Researcher: The target is tRNA (cytidine(56)-2'-O)-methyltransferase from Methanothrix thermoacetophila.

Target sequence: MRITVLRLGHRPERDKRITTHVGLVARAFGADEILIEGRDESVVESLRDVVNRWGGSFSVTDGIAWRDELRRFRDSGGKIVHLTMYGRRIDEVIGEIRSCERIMVVVGAEKVPPDVYDIADWNVAVGNQPHSEVAALAVFLDRLFMGEELEKDFGGRLKVIPAARGKVVLDRGL

Starting minibinder sequence: NEEKEKNARRRRRIRRAIVKLIVEAERKYNEELAEIDKEGGDDADEKREKAEKEYDDKFDFLMEQLEKLVEEEKAEQ

Backbone model:
């Protein structure tokens, strides 16, 4: 599976730390690239320094025109996942998303254009409370990656597995 | 082959723990911000900056651990 992260609503004067963190999570959890709406050479340089230091082929691009990028991605057969607290629960849709060959994971500021909701193949909520873009992405990618490995380990079942005390973590609504 | 599978399971377990710690750190940070907002006062901005630094330090530490797992995985194949 090829995974592209699209960061919407980056503001160079306020969001350098948050957008850098989104990129760090994207790389560390196995995404192939990050596309950033808006231009910010300092964020791009910071993320490329991490790639140079730790290796890998993760790519970083700023100055993205998101509307054209999403349209082109979808028209080429890619699937779009928009992370939003107003979405469907991740548990309900993650199995469908794992079947995709190419996905774009859209993370944005709290207020995104309505067009993003309409063009997305899934609008996905990773929890019951508002989360930052960073935490939402980490939870989503961890579930996406683990599901492939868990399917192999458990014969394709993604269930709560009872143990003496073990279901407490799964009951927290992550 | 069996050794690689054991290492992969260990890395997955540690990665899951790191994700839980990130979520927990964010929750505690947001709870602290909410208390600062409710309490108010002339030093509220200073308290927010201190809370943010504490969260960033935890996040940076957790990401460093995660990068070590990524590097280990690459060295194994």
């Amino acid at each position: 599976m090829r995974i592209t992260v699209l960061r919407l609503g980056h503001r160079p004067e306020r969001d350098k730390r948050i957008t850098t963190h989104v990129g760090l999570v994207a790389r560390a959890f196995g995404a192939d690239e990050i596309l950033i709406e808006g231009r910010d050479e300092s964020v791009v340089e910071s993320l490329r320094d991490v790639v140079n230091r730790w290796g890998g082929s993760f790519s970083v691009t700023d100055g993205i025109a998101w509307r054209d990028e999403l349209r082109r991605f979808r028209d080429s057969g890619g699937k779009i996942v928009h992370l939003t607290m107003y979405g469907r629960r991740i548990d309900e849709v993650i199995g469908e998303i794992r079947s995709c060959e190419r996905i774009m994971v859209v993370v944005g500021a709290e207020k995104v254009p309505p067009d993003v909701y309409d063009i997305a193949d899934w609008n996905v909520a990773v929890g019951n409370q508002p989360h930052s873009e960073v935490a939402a992405l980490a939870v989503f990618l961890d579930r996406l990656f683990m599901g492939e490995e868990l399917e192999k380990d458990f014969g394709g079942r993604l269930k709560v597995i009872p143990a003496a005390r073990g279901k407490v973590v799964l009951d927290r609504g992550l | 082959n069996e050794e690689k599978e054991k290492n992969a399971r260990r890395r997955r377990r540690i990665r899951r723990a790191i994700v839980k710690l990130i979520v927990e750190a964010e929750r505690k940070y947001n709870e602290e911000l909410a208390e600062i907002d409710k309490e108010g006062g002339d030093d509220a901005d200073e308290k927010r900056e201190k809370a943010e630094k504490e969260y960033d330090d935890k996040f940076d530490f957790l990401m460093e651990q995660l990068e070590k797992l990524v590097e280990e995985e690459k060295a194994e194949q």

Modeller: All structures and outcomes here are computed predictions rather than measurements, and real binding may differ.

Researcher: What does R15→M + M63→W do to the binder in the first round?

Modeller: Predicted affinity is lower. Binder R15 originally rests on target F29, and binder M63 on target L24 and V25. Tryptophan may be too bulky there, but the variant has no reliable placement to show it. The starting design remains the parent sequence.

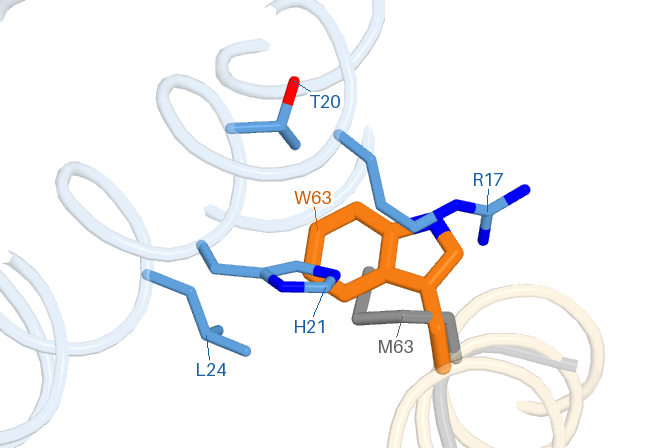
Binder M63→W near target R17, T20, H21 and L24, with the old binder overlaid on the new pose, the old side chain gray, the new one orange and target residues blue. These views use one predicted model apiece and draw its polar contacts as dashes; the text follows the consensus of the predictions, so the two can differ.

Researcher: And V19→L + E67→R?

Modeller: This pair is predicted to weaken binding and is dropped. Binder V19 sits against target F29, V139 and D142, while binder E67 touches target W54 and forms a salt bridge with target R27. The new contacts are uncertain, though arginine would plausibly turn that attraction into repulsion.

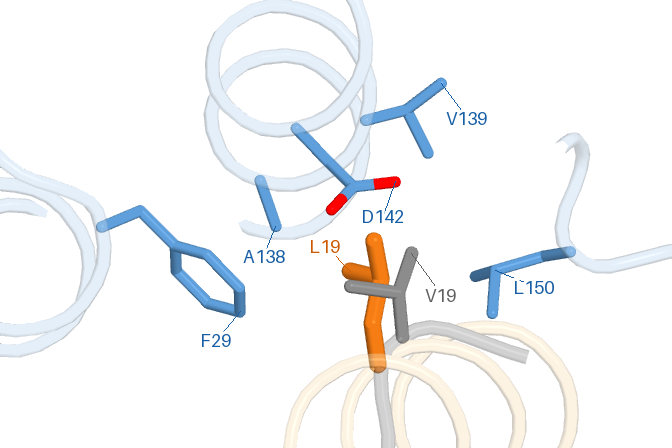
Binder V19→L among target F29, A138, V139, D142 and L150.

Researcher: How does E26→F + D56→Y fare?

Modeller: It is disfavored by the calculation. In the parent sequence, E26 hydrogen-bonds to target S132 and D56 forms a salt bridge with target R17. The variant cannot be placed with confidence, perhaps because aromatic rings are poor replacements for these acids.

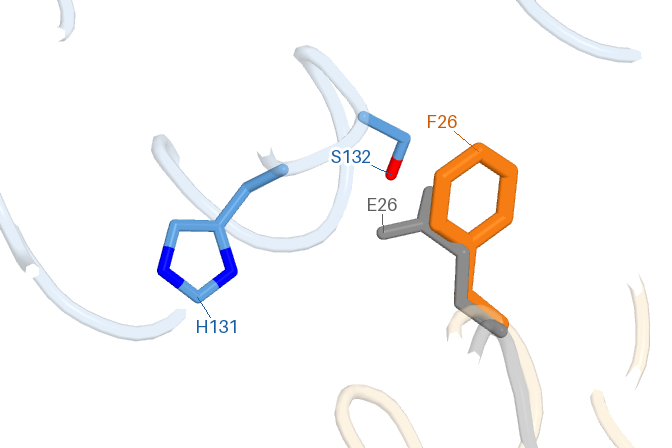
Overlay of binder E26→F beside target H131 and S132.

Researcher: What about R16→H + F61→W?

Modeller: Predicted binding is much stronger, and both enter the parent sequence. Binder R16 only grazes target D142, whereas histidine hydrogen-bonds to target D142 and E151 and lies against G147. Binder W61 reaches target P162, where phenylalanine has no lasting partner, and binder R13 settles onto target L150 and F154. A compact polar ring seems to suit the acidic patch, although the two substitutions are not separated.

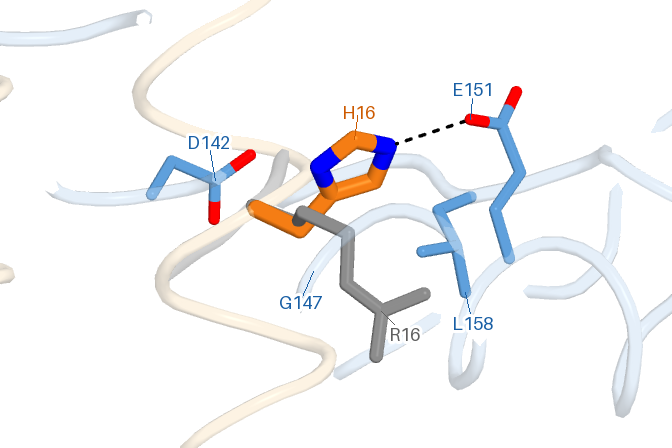
Overlay of binder R16→H with target D142, G147, E151 and L158.

Researcher: What comes of V19→I + W61→F + E67→Q + K74→E?

Modeller: Predicted affinity is far lower, so none is kept. In the parent sequence, V19 nestles among target F29, A138, V139 and D142, W61 touches target P162, E67 pairs with target R27, and K74 skims target W54 to G56. Crowding at 19 or losing the charge at 67 could matter, but no dependable pose emerges.

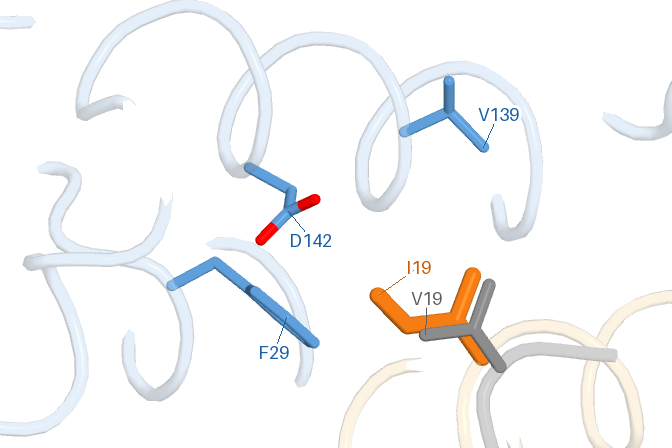
Overlay of binder V19→I with target F29, V139 and D142.

Researcher: And E64→W + E71→M?

Modeller: Predicted binding is about the same, and the parent sequence stands. Binder W64 reaches target W54, which E64 does not steadily contact, and binder M71 leans on that ring as glutamate does. The binder shifts and its H16 loses the hydrogen bond to target E151, possibly offsetting the added packing.

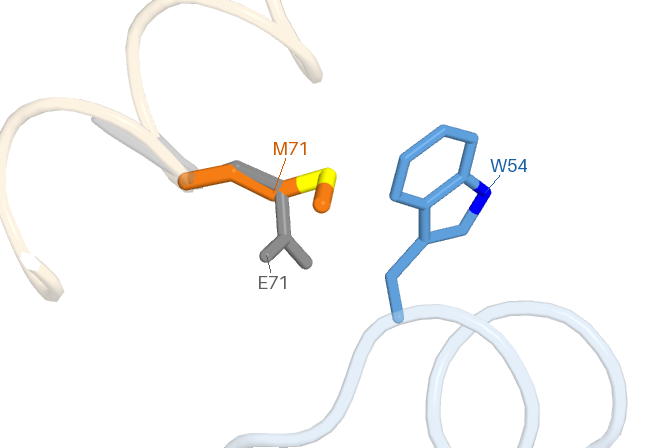
Binder E71→M beside target W54.

Researcher: What happens with R13→Q + A17→M + F59→R + W61→Y?

Modeller: The set is strongly disfavored by the calculation. In the parent sequence, R13 lies on target L150, F154 and L170, A17 on target L158, F59 on target H21, V25 and V134, and W61 on target P162. Putting a charge into the largely nonpolar site of F59 is a likely cost, though the variant's contacts are unresolved.

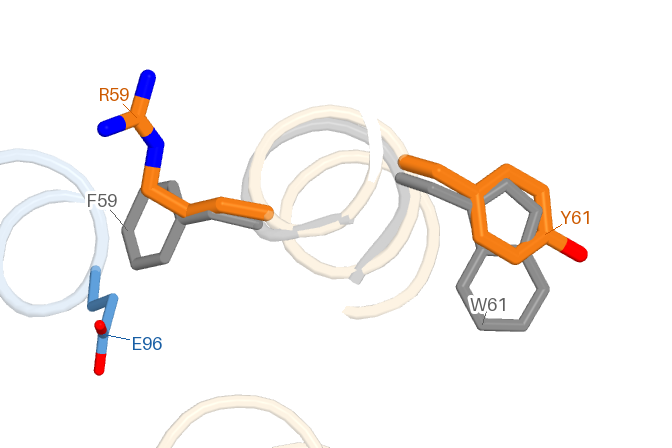
Overlay of binder F59→R + W61→Y with target E96.

Researcher: How about E26→L + W61→K?

Modeller: Predicted binding is weaker, so neither stays. Binder L26 trades the hydrogen bond to target S132 for packing on V134 and A135, and binder K61 lets go of target P162. In the shifted pose, binder R13 also leaves target L150 and F154. The new packing apparently cannot repay these losses.

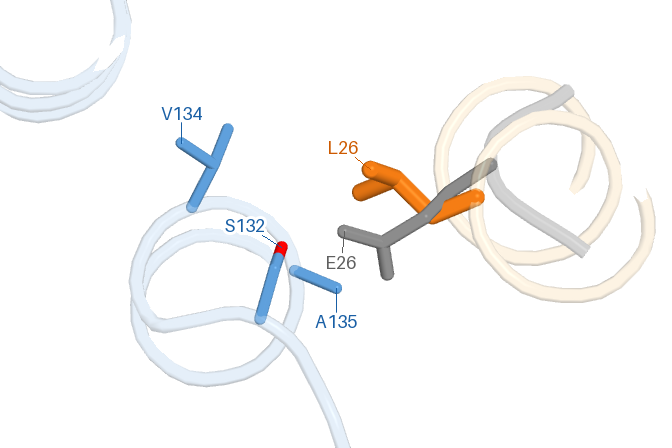
Binder E26→L near target S132, V134 and A135.

Researcher: What does K74→R do alone?

Modeller: It is predicted to strengthen binding and is carried forward. Where lysine only brushes the target, arginine hydrogen-bonds to the backbone of target W54 and rests on G55. Its longer reach seems to outweigh the like charge of nearby target R27. Binder E64 also gains a salt bridge with target R53, while binder W61 leaves target P162.

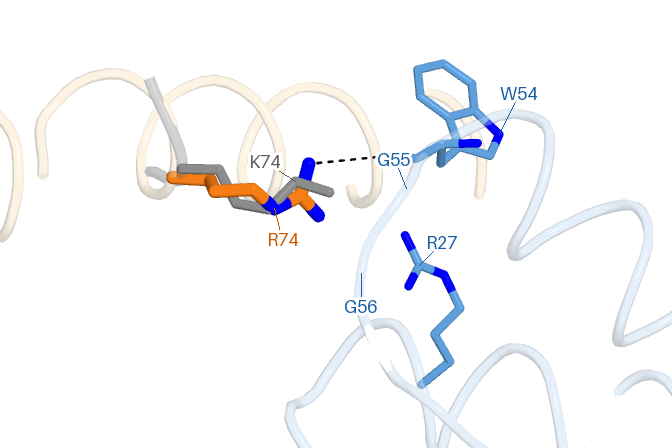
Binder K74→R with target R27, W54, G55 and G56.

Researcher: And I14→V + H16→N?

Modeller: Predicted affinity is much lower, and both are discarded. Shortening binder I14 removes its contact with target V168. Binder N16 bonds to the backbone of target G147 and E149, abandoning histidine's partners D142 and E151. This suggests that engaging the acidic patch matters, though valine may share the blame.

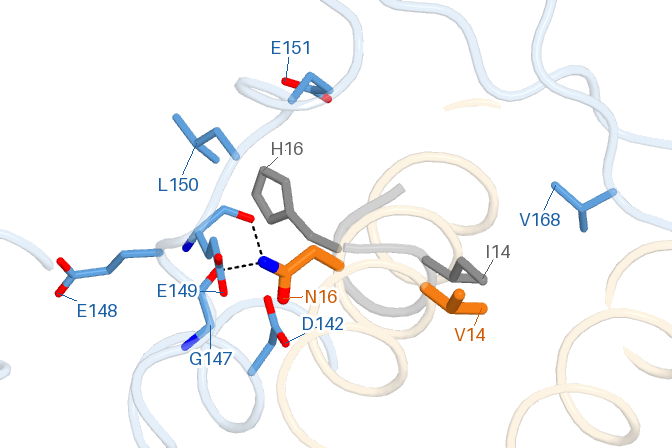
Binder I14→V + H16→N with target D142, G147, E149, E151 and V168.

Researcher: What is the result of V70→K?

Modeller: Predicted binding is probably weaker, so valine stays. Both side chains touch target A28. Lysine adds a hydrogen bond to the backbone of target R27 but brings two positive charges together. That may drive the accompanying shift, which separates binder R15 from target F29 and binder E64 from target R53.

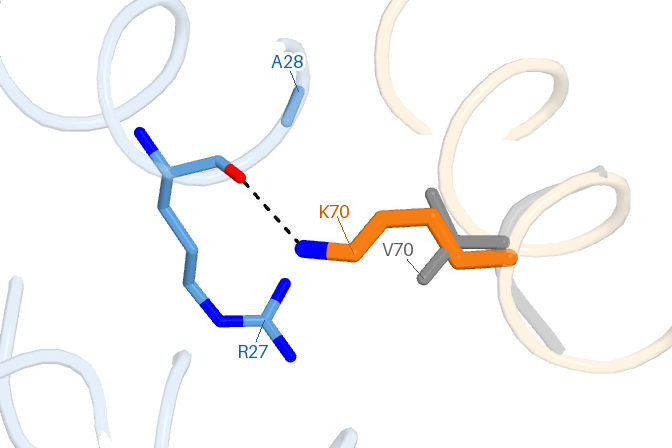
Overlay of binder V70→K beside target R27 and A28.

Researcher: And A17→E?

Modeller: Predicted affinity hardly moves, and alanine is retained. It lightly touches target L158 and L170, whereas glutamate packs against target V160 and L170 but approaches the negative E151. Binder E26 also loses some contact with target S132, so gains and losses may cancel.

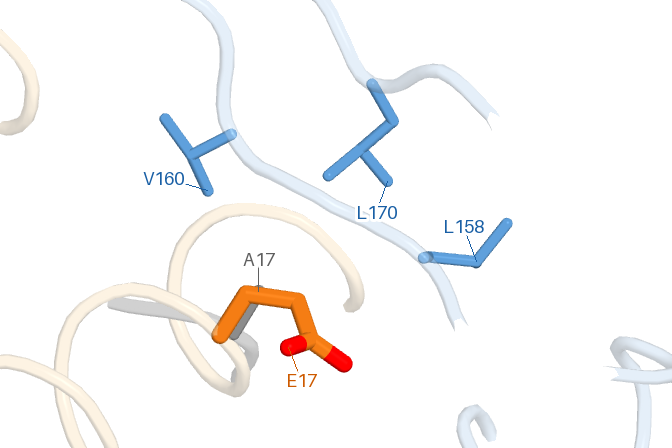
Binder A17→E near target L158, V160 and L170.

Researcher: How does the round with K20→Q + E26→D + E35→K + D60→Y turn out?

Modeller: It is favored by the calculation, and all four join the parent sequence. As the pose shifts, binder Q20 exchanges lysine's salt bridge with target E151 for hydrogen bonds to the backbone of target V160 and I161. Binder D26 keeps the bonds to target S132 and adds one to the H131 backbone. Binder Y60 hydrogen-bonds to target H21 and covers both H21 and L24, where aspartate scarcely reaches H21. Binder position 35 has no steady contact either way. The shorter acid and the polar ring look well suited, but no substitution can be credited alone.

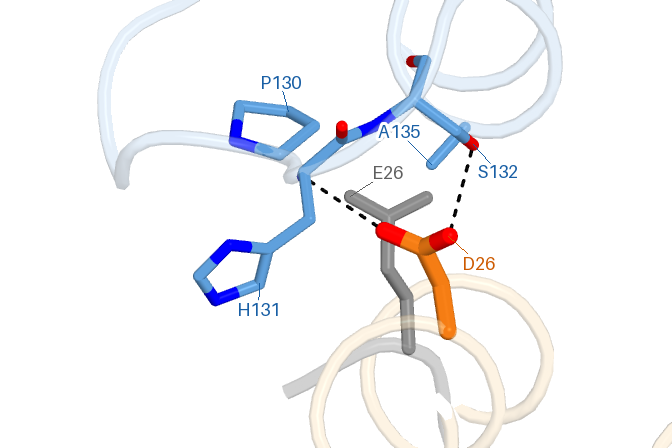
Binder E26→D with target P130, H131, S132 and A135.

Researcher: What about I14→E + Q20→K?

Modeller: Predicted binding is essentially unchanged, and neither is adopted. Binder I14 contacts target G173, while glutamate merely grazes target L174. Binder K20 bonds to the backbone of target L174 instead of V160 and I161. The binder repositions, suggesting that glutamine's bonds are replaceable.

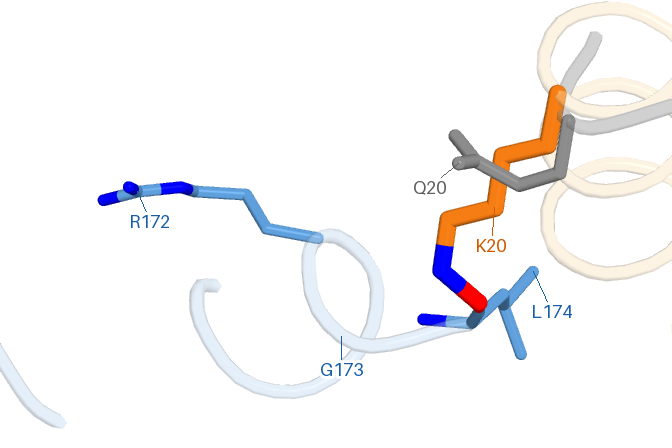
Overlay of binder Q20→K near target R172, G173 and L174.

Researcher: And R12→H + Q20→M + E52→T + L66→F?

Modeller: The calculation shows no clear preference, so the parent sequence holds. Binder H12 swaps a salt bridge with target E149 for packing on target F145, L150 and F154 and a bond to the F145 backbone. Binder M20 disengages, T52 touches target R17 without the salt bridge, and binder F66 lies on target A28 and F29 as leucine does. New packing may balance the lost polar contacts.

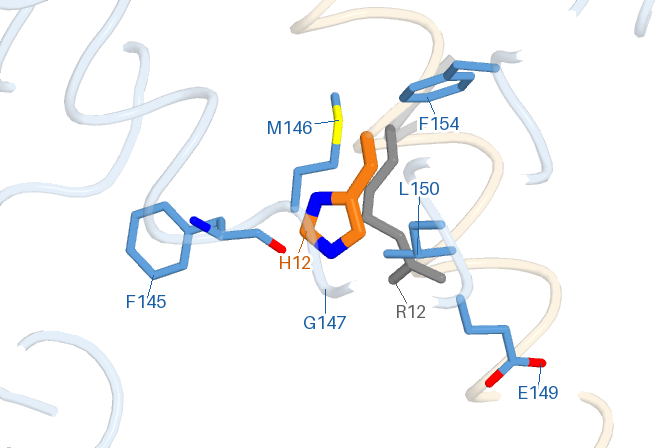
Binder R12→H with target F145, E149, L150 and F154.

Researcher: What does R13→H + A17→Q + F59→T + Y60→L give?

Modeller: It is predicted to weaken binding greatly and is set aside. Binder T59 hydrogen-bonds to target H21 but gives up phenylalanine's packing on H21, L24, V25 and V134. Binder L60 still touches target H21, without tyrosine's hydrogen bond or L24 contact. Binder H13 loses a salt bridge with target D153, and binder Q17 leaves target V169 for the K159 backbone. Removing the neighboring aromatic rings is a plausible cause.

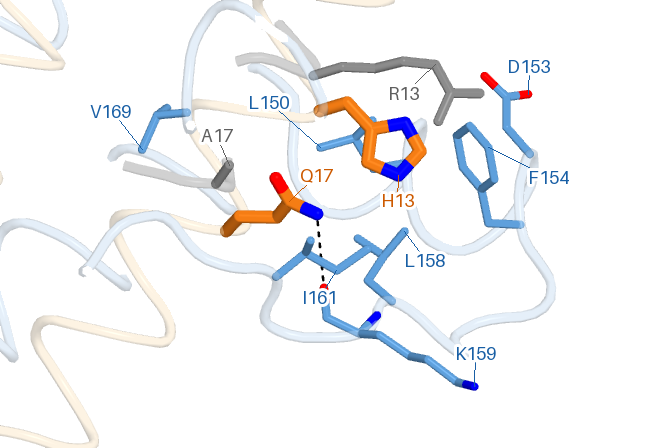
Binder R13→H + A17→Q with target L150, D153, F154, K159 and V169.

Researcher: And R27→S on the binder?

Modeller: Predicted affinity is about level, and arginine stays. Either side chain only skims target H131, so this position seems to contribute little.

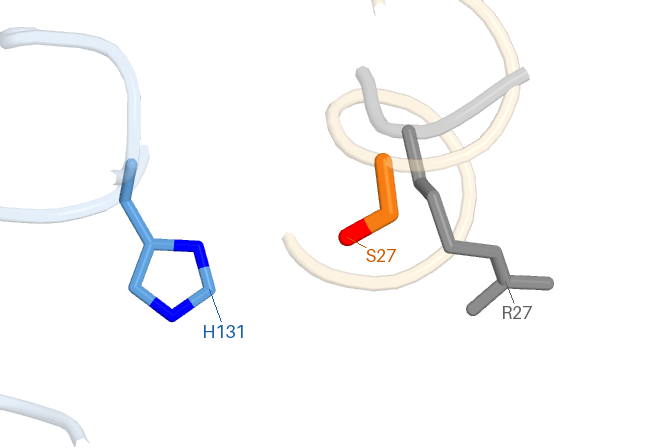
Binder R27→S beside target H131.

Researcher: How does L66→A + E73→A fare?

Modeller: Predicted affinity is higher, and both are kept. Binder A66 retains contact with target F29 but loses A28, and binder position 73 has no steady partner before or after. The pose adjusts, bringing binder I22 and M63 onto target F29 and binder D56 against target R17. A smaller residue at 66 may let its neighbors close in, though its effect is not isolated.

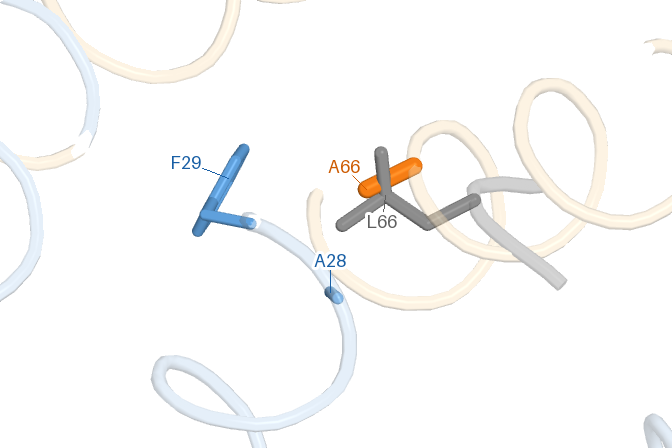
Binder L66→A beside target A28 and F29.

Researcher: Which design is best overall?

Modeller: The one carrying R16→H + K20→Q + E26→D + E35→K + D60→Y + F61→W + L66→A + E73→A + K74→R. Its predicted binding is far stronger than the starting design's, and its interface is modelled with confidence.

Final sequence: NEEKEKNARRRRRIRHAIVQLIVEADRKYNEELAKIDKEGGDDADEKREKAEKEYDDKFYWLMEQAEKLVEEARAEQ

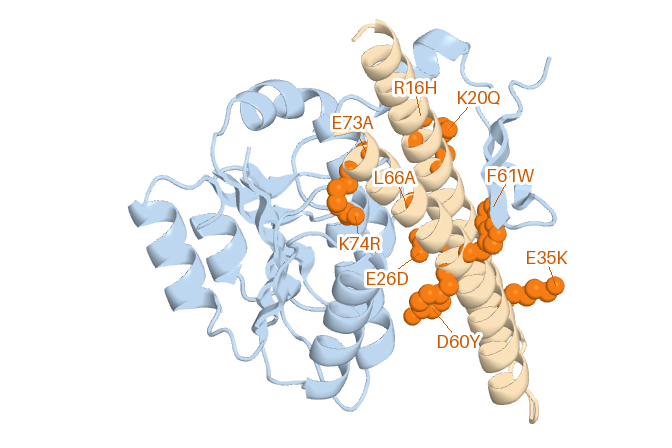
The final complex, with the target pale blue, the binder pale orange and side chains that differ from the start as orange spheres.

Researcher: What does this target want from a binder?

Modeller: The predictions favor a closely fitted nonpolar center. Binder V19, I22, M63 and a small A66 surround target F29, while aromatic F59 and Y60 cover target H21, L24, V25 and V134.

Around it they favor specific polar partners: histidine at binder 16 for target D142, an acid at 26 for target S132, and arginine at 74 for the backbone of target W54, the only gain traced to a single substitution. Binder acids at 52, 56, 64 and 67 meet target R17, R53 and R27, although 52 and 64 appear replaceable, as do binder 12, 20 and 27.

The calculation disfavors variants that enlarge binder V19 or M63, remove the ring at 59, make 26 nonpolar, put asparagine at 16 or remove the acid at 67, though each comes with other substitutions. Lysine at binder 70, beside target R27, is probably disfavored too.